The starting design is an 82-residue minibinder that rests two of its helices against a dinitrogenase iron-molybdenum cofactor biosynthesis domain-containing protein from Eubacteriales.

Target sequence: MLYKIAVASSDGKVINQHFGRTETFYISEVNDNRSYHLLEERRIRAICMGGEHDASALNTIADKLADCKYVLVSQIGPGAEYVLNQKGVTVLVIRDYFDNAIQKLMEYDEKVNFIY

Starting binder sequence: GKPLIFKDPKADEGARYIARAFFPDESEDEGLKKLEELGFDENMTLEEVKKKALEALDKSDDPRAKYARPNVEFLYYKYANN

Modelled complex:
């Protein structure tokens, strides 16, 4: 089953960015188990200038990520996490290299979805 | 009172991660205090922290606790498979 993973990163190699401060999300697409590829670099305006408290700005950014099943960030505020979850996007807070994190996430996703 | 600090650095990092996930409206230090009230203590290993966090989620009536579950399950999966 195809799904997308959005990763907050400054360099495309390490998950190292706060959700509200990153300017780019790296979007990967998982293929039929255990493989993925970078699909695009999605540029999203940072919201650190008080946007965390602006529900309209949060919803706009979350809508731009709503096609993703998972969002991986090193840090996130509670408002943004809530909005993403309400749109069906699971937020994982992790500091790791892309490949290691995505490999473990694919294993996790397969286990969770096998039950159903 | 001082916030809980774990003797095992990995347990301390894991507990801080869980505090942010469980109590997103609190400061990290206040979240750690709430973990202590749930029975977390400074001598726990990372594995014990993960196990206790899952137990706490299973007992919670807080509707926001479900948003923290994937983070606890992912952390447990990541480290328990080493």
């Amino acid at each position: 089953m195809l799904y997308k993973i959005a990763v907050a990163s400054s360099d495309g190699k390490v998950i190292n960015q706060h959700f509200g401060r990153t300017e780019t999300f790296y979007i990967s697409e998982v293929n039929d188990n255990r493989s993925y590829h970078l699909l695009e670099e999605r540029r999203i305006r940072a919201i650190c200038m008080g946007g965390e408290h602006d529900a309209s700005a949060l919803n706009t950014i979350a809508d731009k990520l709503a096609d993703c099943k998972y969002v991986l960030v090193s840090q996130i505020g509670p408002g943004a996490e809530y909005v993403l979850n309400q749109k069906g996007v699971t937020v994982l807070v992790i500091r790791d290299y892309f490949d290691n994190a995505i490999q473990k996430l694919m294993e996790y996703d397969e286990k969770v979805n096998f039950i159903y | 009172g001082k916030p809980l600090i774990f003797k095992d650095p990995k347990a301390d990092e894991g507990a801080r991660y869980i505090a942010r996930a469980f109590f997103p409206d609190e400061s990290e230090d206040e979240g750690l205090k709430k973990l202590e009230e749930l029975g977390f203590d400074e001598n726990m290993t990372l594995e014990e922290v993960k196990k206790k966090a899952l137990e706490a989620l299973d007992k919670s009536d807080d509707p926001r606790a479900k948003y923290a579950r994937p983070n606890v399950e992912f952390l447990y999966y990541k480290y328990a498979n080493n």

All structures and outcomes here come from computation, so they are plausible predictions that no measurement has checked.

On binder helix 4, Asn71 hydrogen-bonds to the backbone of a target strand, Phe74 lies among nonpolar target side chains, and Tyr67 meets target Tyr82, Asn85 and Gln86. Binder helix 1 reaches the same strand through Tyr17. This design is the first running best, and every replacement is made in the binder.

Problem: Proline 24 to valine is paired with glutamate 73 to glycine. Pro24 touches target Pro78, and Glu73 hydrogen-bonds to target Tyr108. How does the design fare?

Solution: Predicted affinity falls, and the binder cannot be placed reliably. Losing the hydrogen bond, or loosening the loop and helix, could be responsible.

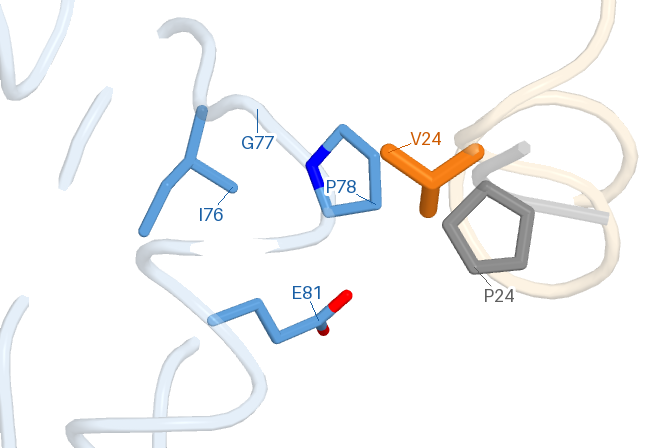
Proline 24 to valine, laid onto the earlier pose, with the old side chain gray, the new one orange, and target residues including Pro78 and Glu81 blue. These views use one predicted model apiece and draw its polar contacts as dashes; a bond that most other predictions lack is treated as absent in the text.

Problem: Binder Phe74 contacts target Leu92, Ile94, Lys104, Leu105 and Tyr108. What does phenylalanine 74 to isoleucine do?

Solution: The modelled interaction gets weaker, with no dependable pose. Isoleucine is also nonpolar, but probably cannot cover this patch as the broad ring does.

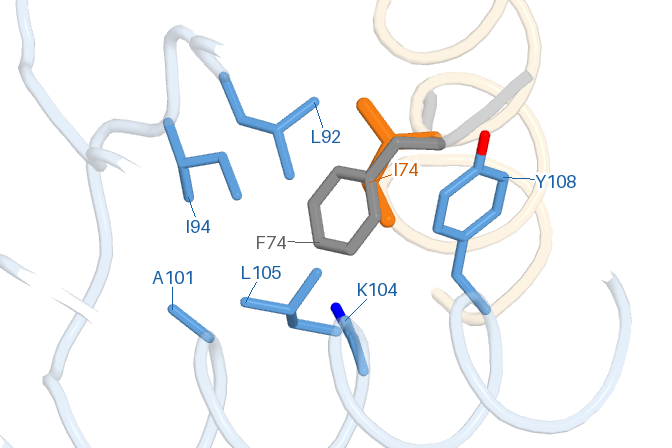
Phenylalanine 74 to isoleucine, among target Leu92, Ile94, Leu105 and Tyr108.

Problem: Binder Pro70 touches target Thr90, and binder Tyr77 lies against target Glu107 and Lys111. What follows from proline 70 to tryptophan with tyrosine 77 to isoleucine?

Solution: The pair is computed to be unfavorable, and its placement is uncertain. Crowding at position 70 and the missing ring at 77 are both possible causes.

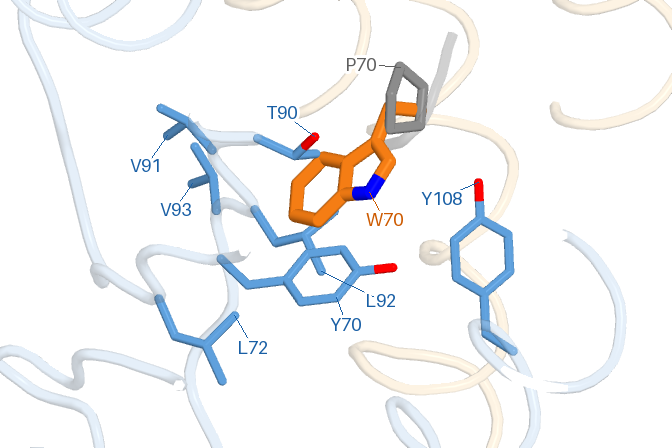
Proline 70 to tryptophan, overlaid on the earlier pose near target Thr90, Leu92 and Tyr108.

Problem: What about tyrosine 77 to tryptophan, which enlarges the ring beside target Glu107 and Lys111?

Solution: Predicted affinity is about the same, and the running best stays. Tryptophan keeps target Lys111 and trades Glu107 for Tyr108, suggesting that either flat ring can serve.

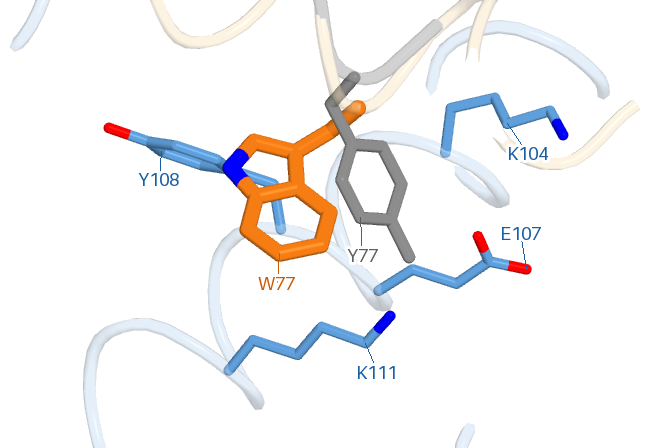
Tyrosine 77 to tryptophan, beside target Glu107, Tyr108 and Lys111.

Problem: Tyrosine 77 to aspartate puts a short, negative side chain by the same target residues. What happens?

Solution: This is expected to reduce affinity, and no clear pose emerges. Aspartate may offer too little surface, and target Glu107 may repel it.

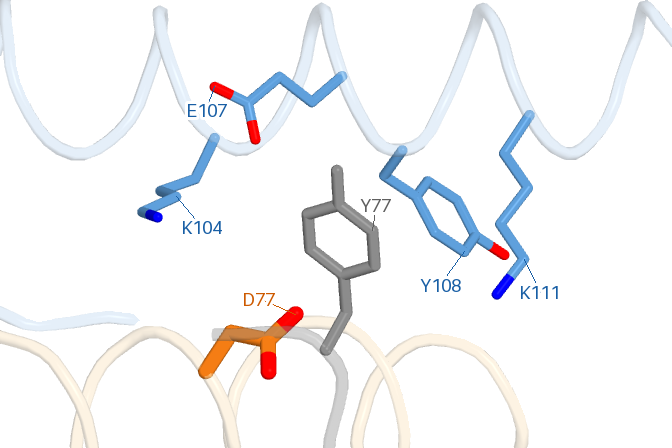
Tyrosine 77 to aspartate, overlaid on the earlier pose near target Glu107 and Lys111.

Problem: Tyrosine 77 to arginine brings a positive charge there, while asparagine 81 to threonine alters a residue with no steady target partner. How does this compare?

Solution: Predicted affinity falls, leaving the contacts unresolved. The two effects cannot be separated, but the results at position 77 fit a preference for an aromatic ring over either charge.

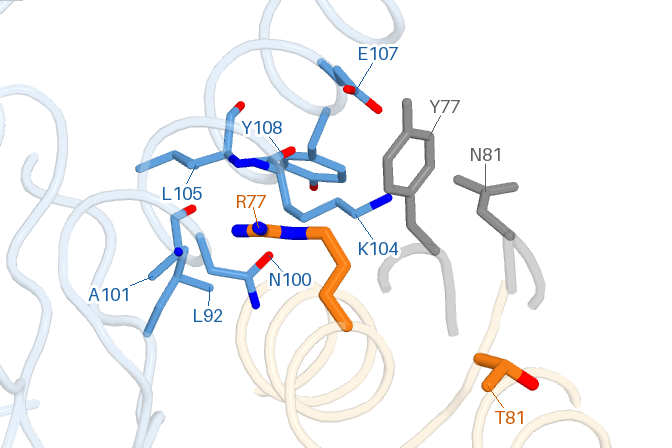
Tyrosine 77 to arginine and asparagine 81 to threonine, overlaid on the earlier pose near target Lys104, Glu107 and Tyr108.

Problem: Binder Ala15 makes no lasting target contact, whereas Tyr17 leans on target Val93 and hydrogen-bonds to its backbone. What comes of alanine 15 to tyrosine with tyrosine 17 to lysine?

Solution: The modelled interaction is essentially unchanged in strength, and neither replacement is kept. Neither new residue holds the target, and the pose shifts. Binder Arg20 now bonds to the backbone of target Ile76, while binder Tyr67 leaves target Tyr82 and Gln86 for Thr90 and the Asn85 backbone. These gains may offset the losses.

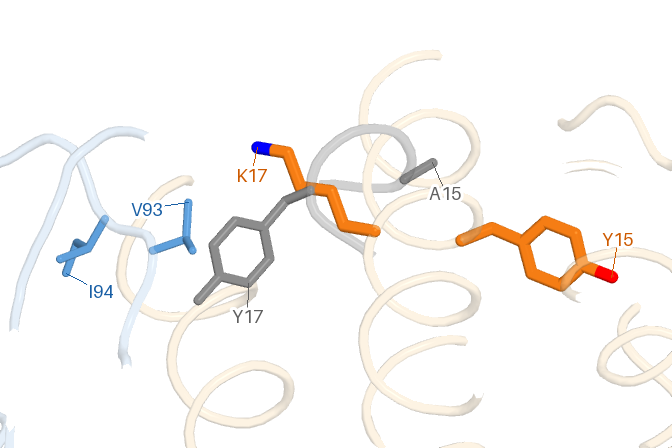
Tyrosine 17 to lysine and alanine 15 to tyrosine, with target Val93 and Ile94.

Problem: Binder Asn71 bonds to the backbone of target Val91 and Val93, and binder Phe74 covers the patch around target Leu92. What is the effect of asparagine 71 to tyrosine with phenylalanine 74 to valine?

Solution: The design is computed to be unfavorable and has no trustworthy pose. Tyrosine probably cannot reproduce the amide's backbone bonds, and valine is even smaller than the isoleucine tried earlier.

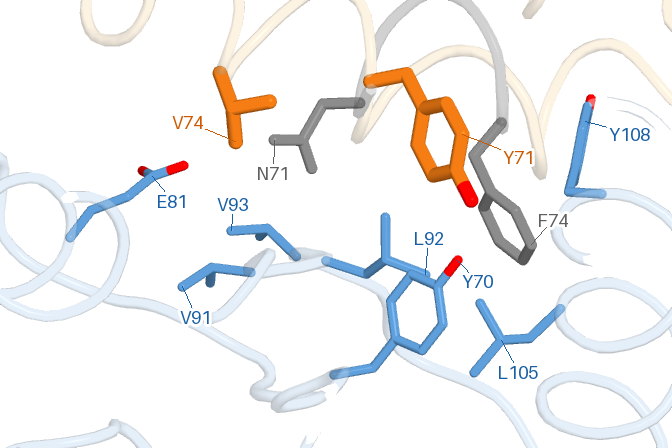
Asparagine 71 to tyrosine and phenylalanine 74 to valine, near target Val91, Leu92 and Val93.

Problem: Tyrosine 17 to asparagine shortens the side chain bonded to target Val93, and alanine 68 to leucine enlarges one without a regular target contact. Where does this lead?

Solution: Predicted affinity rises sharply, giving a new running best with both replacements. Asn17 keeps the backbone bond, and Leu68 just grazes target Glu81. Binder Arg20, Ala21 and Pro24 gain contacts with target Arg95, Val93 and Gln75, respectively. A smaller residue 17 may let helix 1 settle closer, although Leu68 could also contribute.

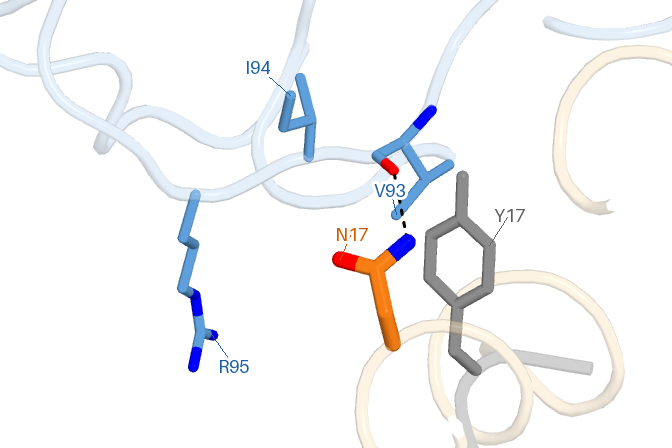
Tyrosine 17 to asparagine, beside target Val93, Ile94 and Arg95.

Problem: In this running best, Pro70 touches target Thr90, while Lys78 meets target Ile94 and forms a salt bridge with target Asp96. How does proline 70 to lysine with lysine 78 to phenylalanine fare?

Solution: The modelled interaction gets stronger, and both replacements carry forward. Phe78 spreads across target Ile94, Asp96, Asn100, Ala101 and Lys104, while Lys70 only brushes the target. Binder Asn17 moves its backbone bond to target Arg95, and binder Asn71 and Glu73 lose their bonds to target Val91 and Tyr108. Burying the ring plausibly outweighs these losses and the salt bridge, though neither replacement is tested alone.

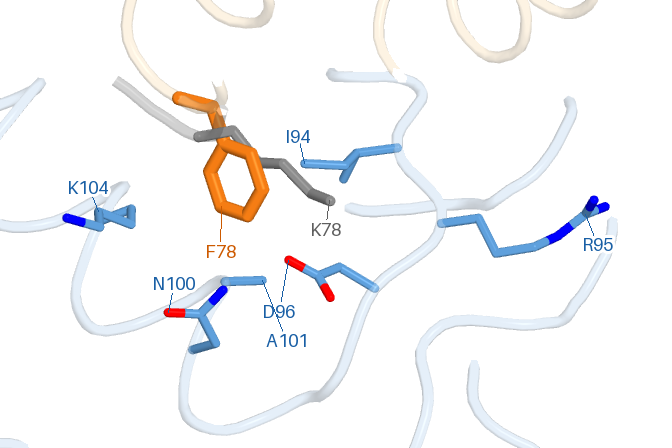
Lysine 78 to phenylalanine, among target Ile94, Asp96, Asn100, Ala101 and Lys104.

Problem: Binder Phe74 and Phe78 now cover adjoining patches that share target Ile94. What happens with phenylalanine 74 to leucine and phenylalanine 78 to valine?

Solution: Predicted affinity falls steeply. Leu74 loses target Ile94, and Val78 retains only target Ile94 and Lys104. Nonpolar character apparently needs to come with enough size to span this surface.

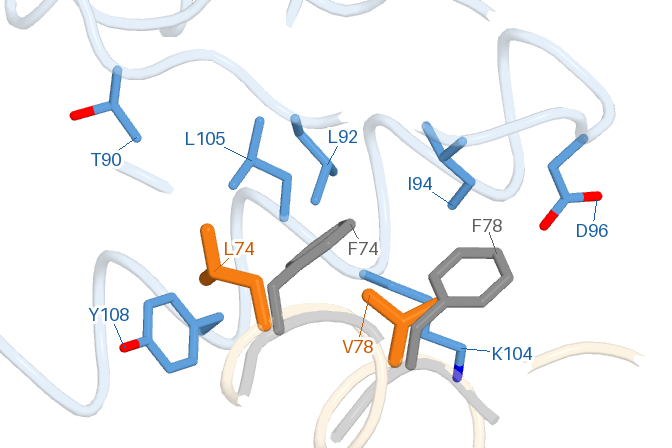
Phenylalanine 74 to leucine and phenylalanine 78 to valine, with target Leu92, Ile94, Lys104 and Tyr108.

Problem: Binder Glu28 forms a salt bridge with target Arg95, and binder Phe74 touches target Leu92, Ile94, Leu105 and Tyr108. What does glutamate 28 to valine with phenylalanine 74 to isoleucine do?

Solution: It is expected to reduce affinity greatly. The salt bridge disappears, and Ile74 reaches only target Leu92 and Tyr108. Binder Phe78 picks up target Leu92 and Leu105, seemingly too little compensation.

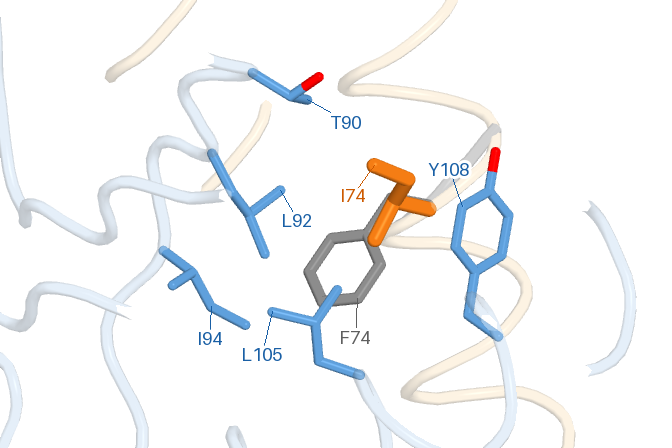
Phenylalanine 74 to isoleucine, near target Leu92, Ile94, Leu105 and Tyr108.

Problem: Binder Ala21 rests on target Val93. How does alanine 21 to valine compare?

Solution: Predicted affinity holds roughly level, so alanine stays. Valine touches the same residue, and small gains and losses elsewhere appear to cancel.

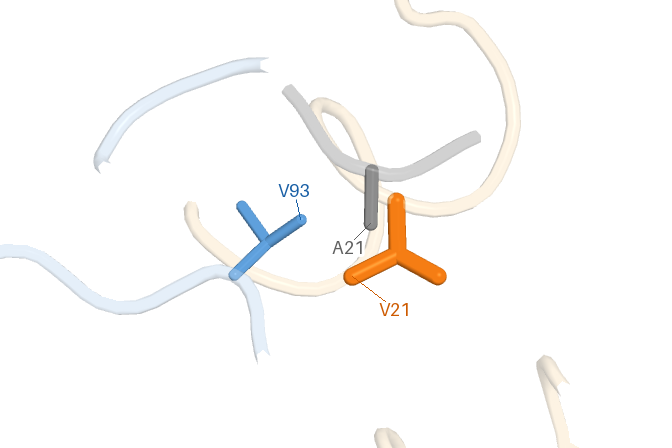
Alanine 21 to valine, against target Val93.

Problem: Binder Asn17 bonds to the backbone of target Arg95, while binder Pro24 touches target Pro78 and bonds through its own backbone to target Gln75. What results from asparagine 17 to glutamine with proline 24 to aspartate?

Solution: The modelled interaction gets much weaker. Gln17 keeps its bond, but Asp24 gives up both partners for target Gly77. Binder Arg20 loses its bond to target Ser74, and binder Glu28 loses its salt bridge. Proline's rigidity may hold this region in place, although the longer glutamine could also disturb it.

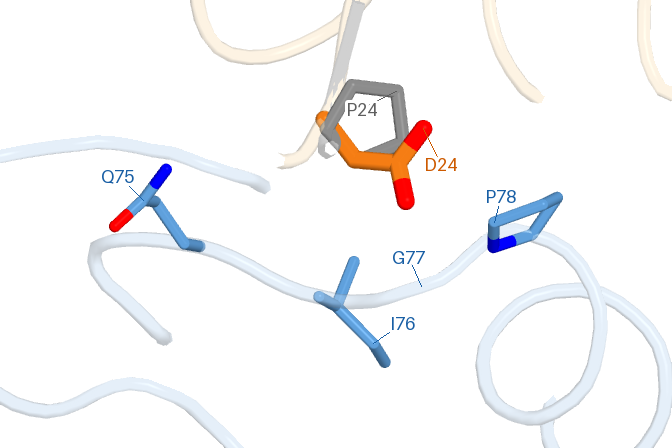
Proline 24 to aspartate, by target Gln75, Gly77 and Pro78.

Problem: Binder Asn71 touches target Leu92 and bonds to the Val93 backbone, and binder Tyr77 now hydrogen-bonds to target Glu107. What about asparagine 71 to glutamine with tyrosine 77 to phenylalanine?

Solution: This is computed to be strongly unfavorable. Gln71 keeps the backbone bond but leaves target Leu92, and Phe77 keeps its packing but lacks the hydroxyl for target Glu107. Binder Leu75, Phe78 and Asn81 also shed contacts. The longer amide may nudge helix 4, the hydroxyl may matter, or both.

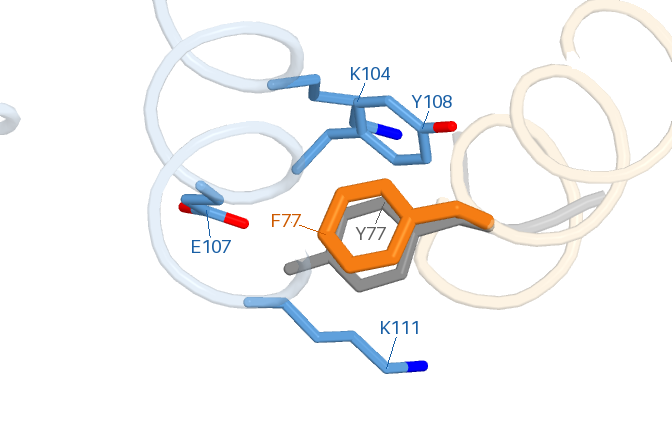
Tyrosine 77 to phenylalanine, beside target Glu107, Tyr108 and Lys111.

Problem: Binder Gly14 lies in helix 1 with no stable target contact. What does glycine 14 to methionine do?

Solution: It is expected to enhance affinity, and the design becomes the running best. Met14 has no steady target partner either, and the only new contact is binder Asn82 against target Lys104. The contacts do not really explain the gain; replacing a flexible glycine may steady the helix.

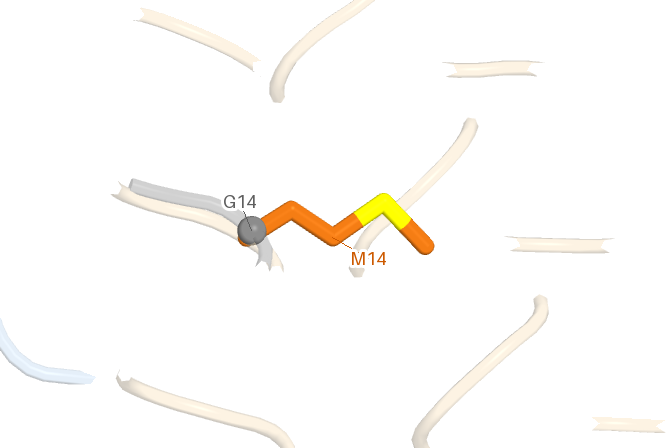
Glycine 14 to methionine, with no target residue close enough to be drawn.

The best design overall carries tyrosine 17 to asparagine, alanine 68 to leucine, proline 70 to lysine, lysine 78 to phenylalanine and glycine 14 to methionine. Its predicted affinity is far above that of the start, and its interface is modelled with confidence.

Final binder sequence: GKPLIFKDPKADEMARNIARAFFPDESEDEGLKKLEELGFDENMTLEEVKKKALEALDKSDDPRAKYLRKNVEFLYYFYANN

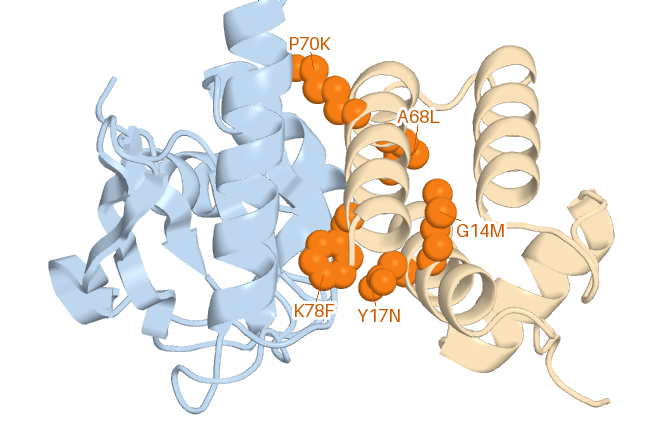
The whole final complex, with the target pale blue, the binder pale orange, and side chains that differ from the start as orange spheres.

Against this target, the predictions favor an aromatic face on binder helix 4. Phe74 covers target Leu92, Ile94, Leu105 and Tyr108, and Phe78 extends that cover toward target Ala101 and Lys104. Position 77 suits tyrosine beside target Glu107 and Lys111, with tryptophan comparable in the starting design.

They also favor short amides at binder positions 17 and 71, bonded to the target backbone at Arg95 and Val93. Support comes from binder Pro24 against target Pro78 and binder Glu28 paired with target Arg95, though the evidence at these four positions and at 78 comes from paired replacements. Away from the interface, methionine is preferred to glycine at binder position 14.

The predictions argue against smaller aliphatic residues at binder positions 74 and 78, and against charged or other nonaromatic residues at 77. Even conservative replacements call for care, since lengthening Asn71 while removing the Tyr77 hydroxyl brings a large fall in predicted affinity.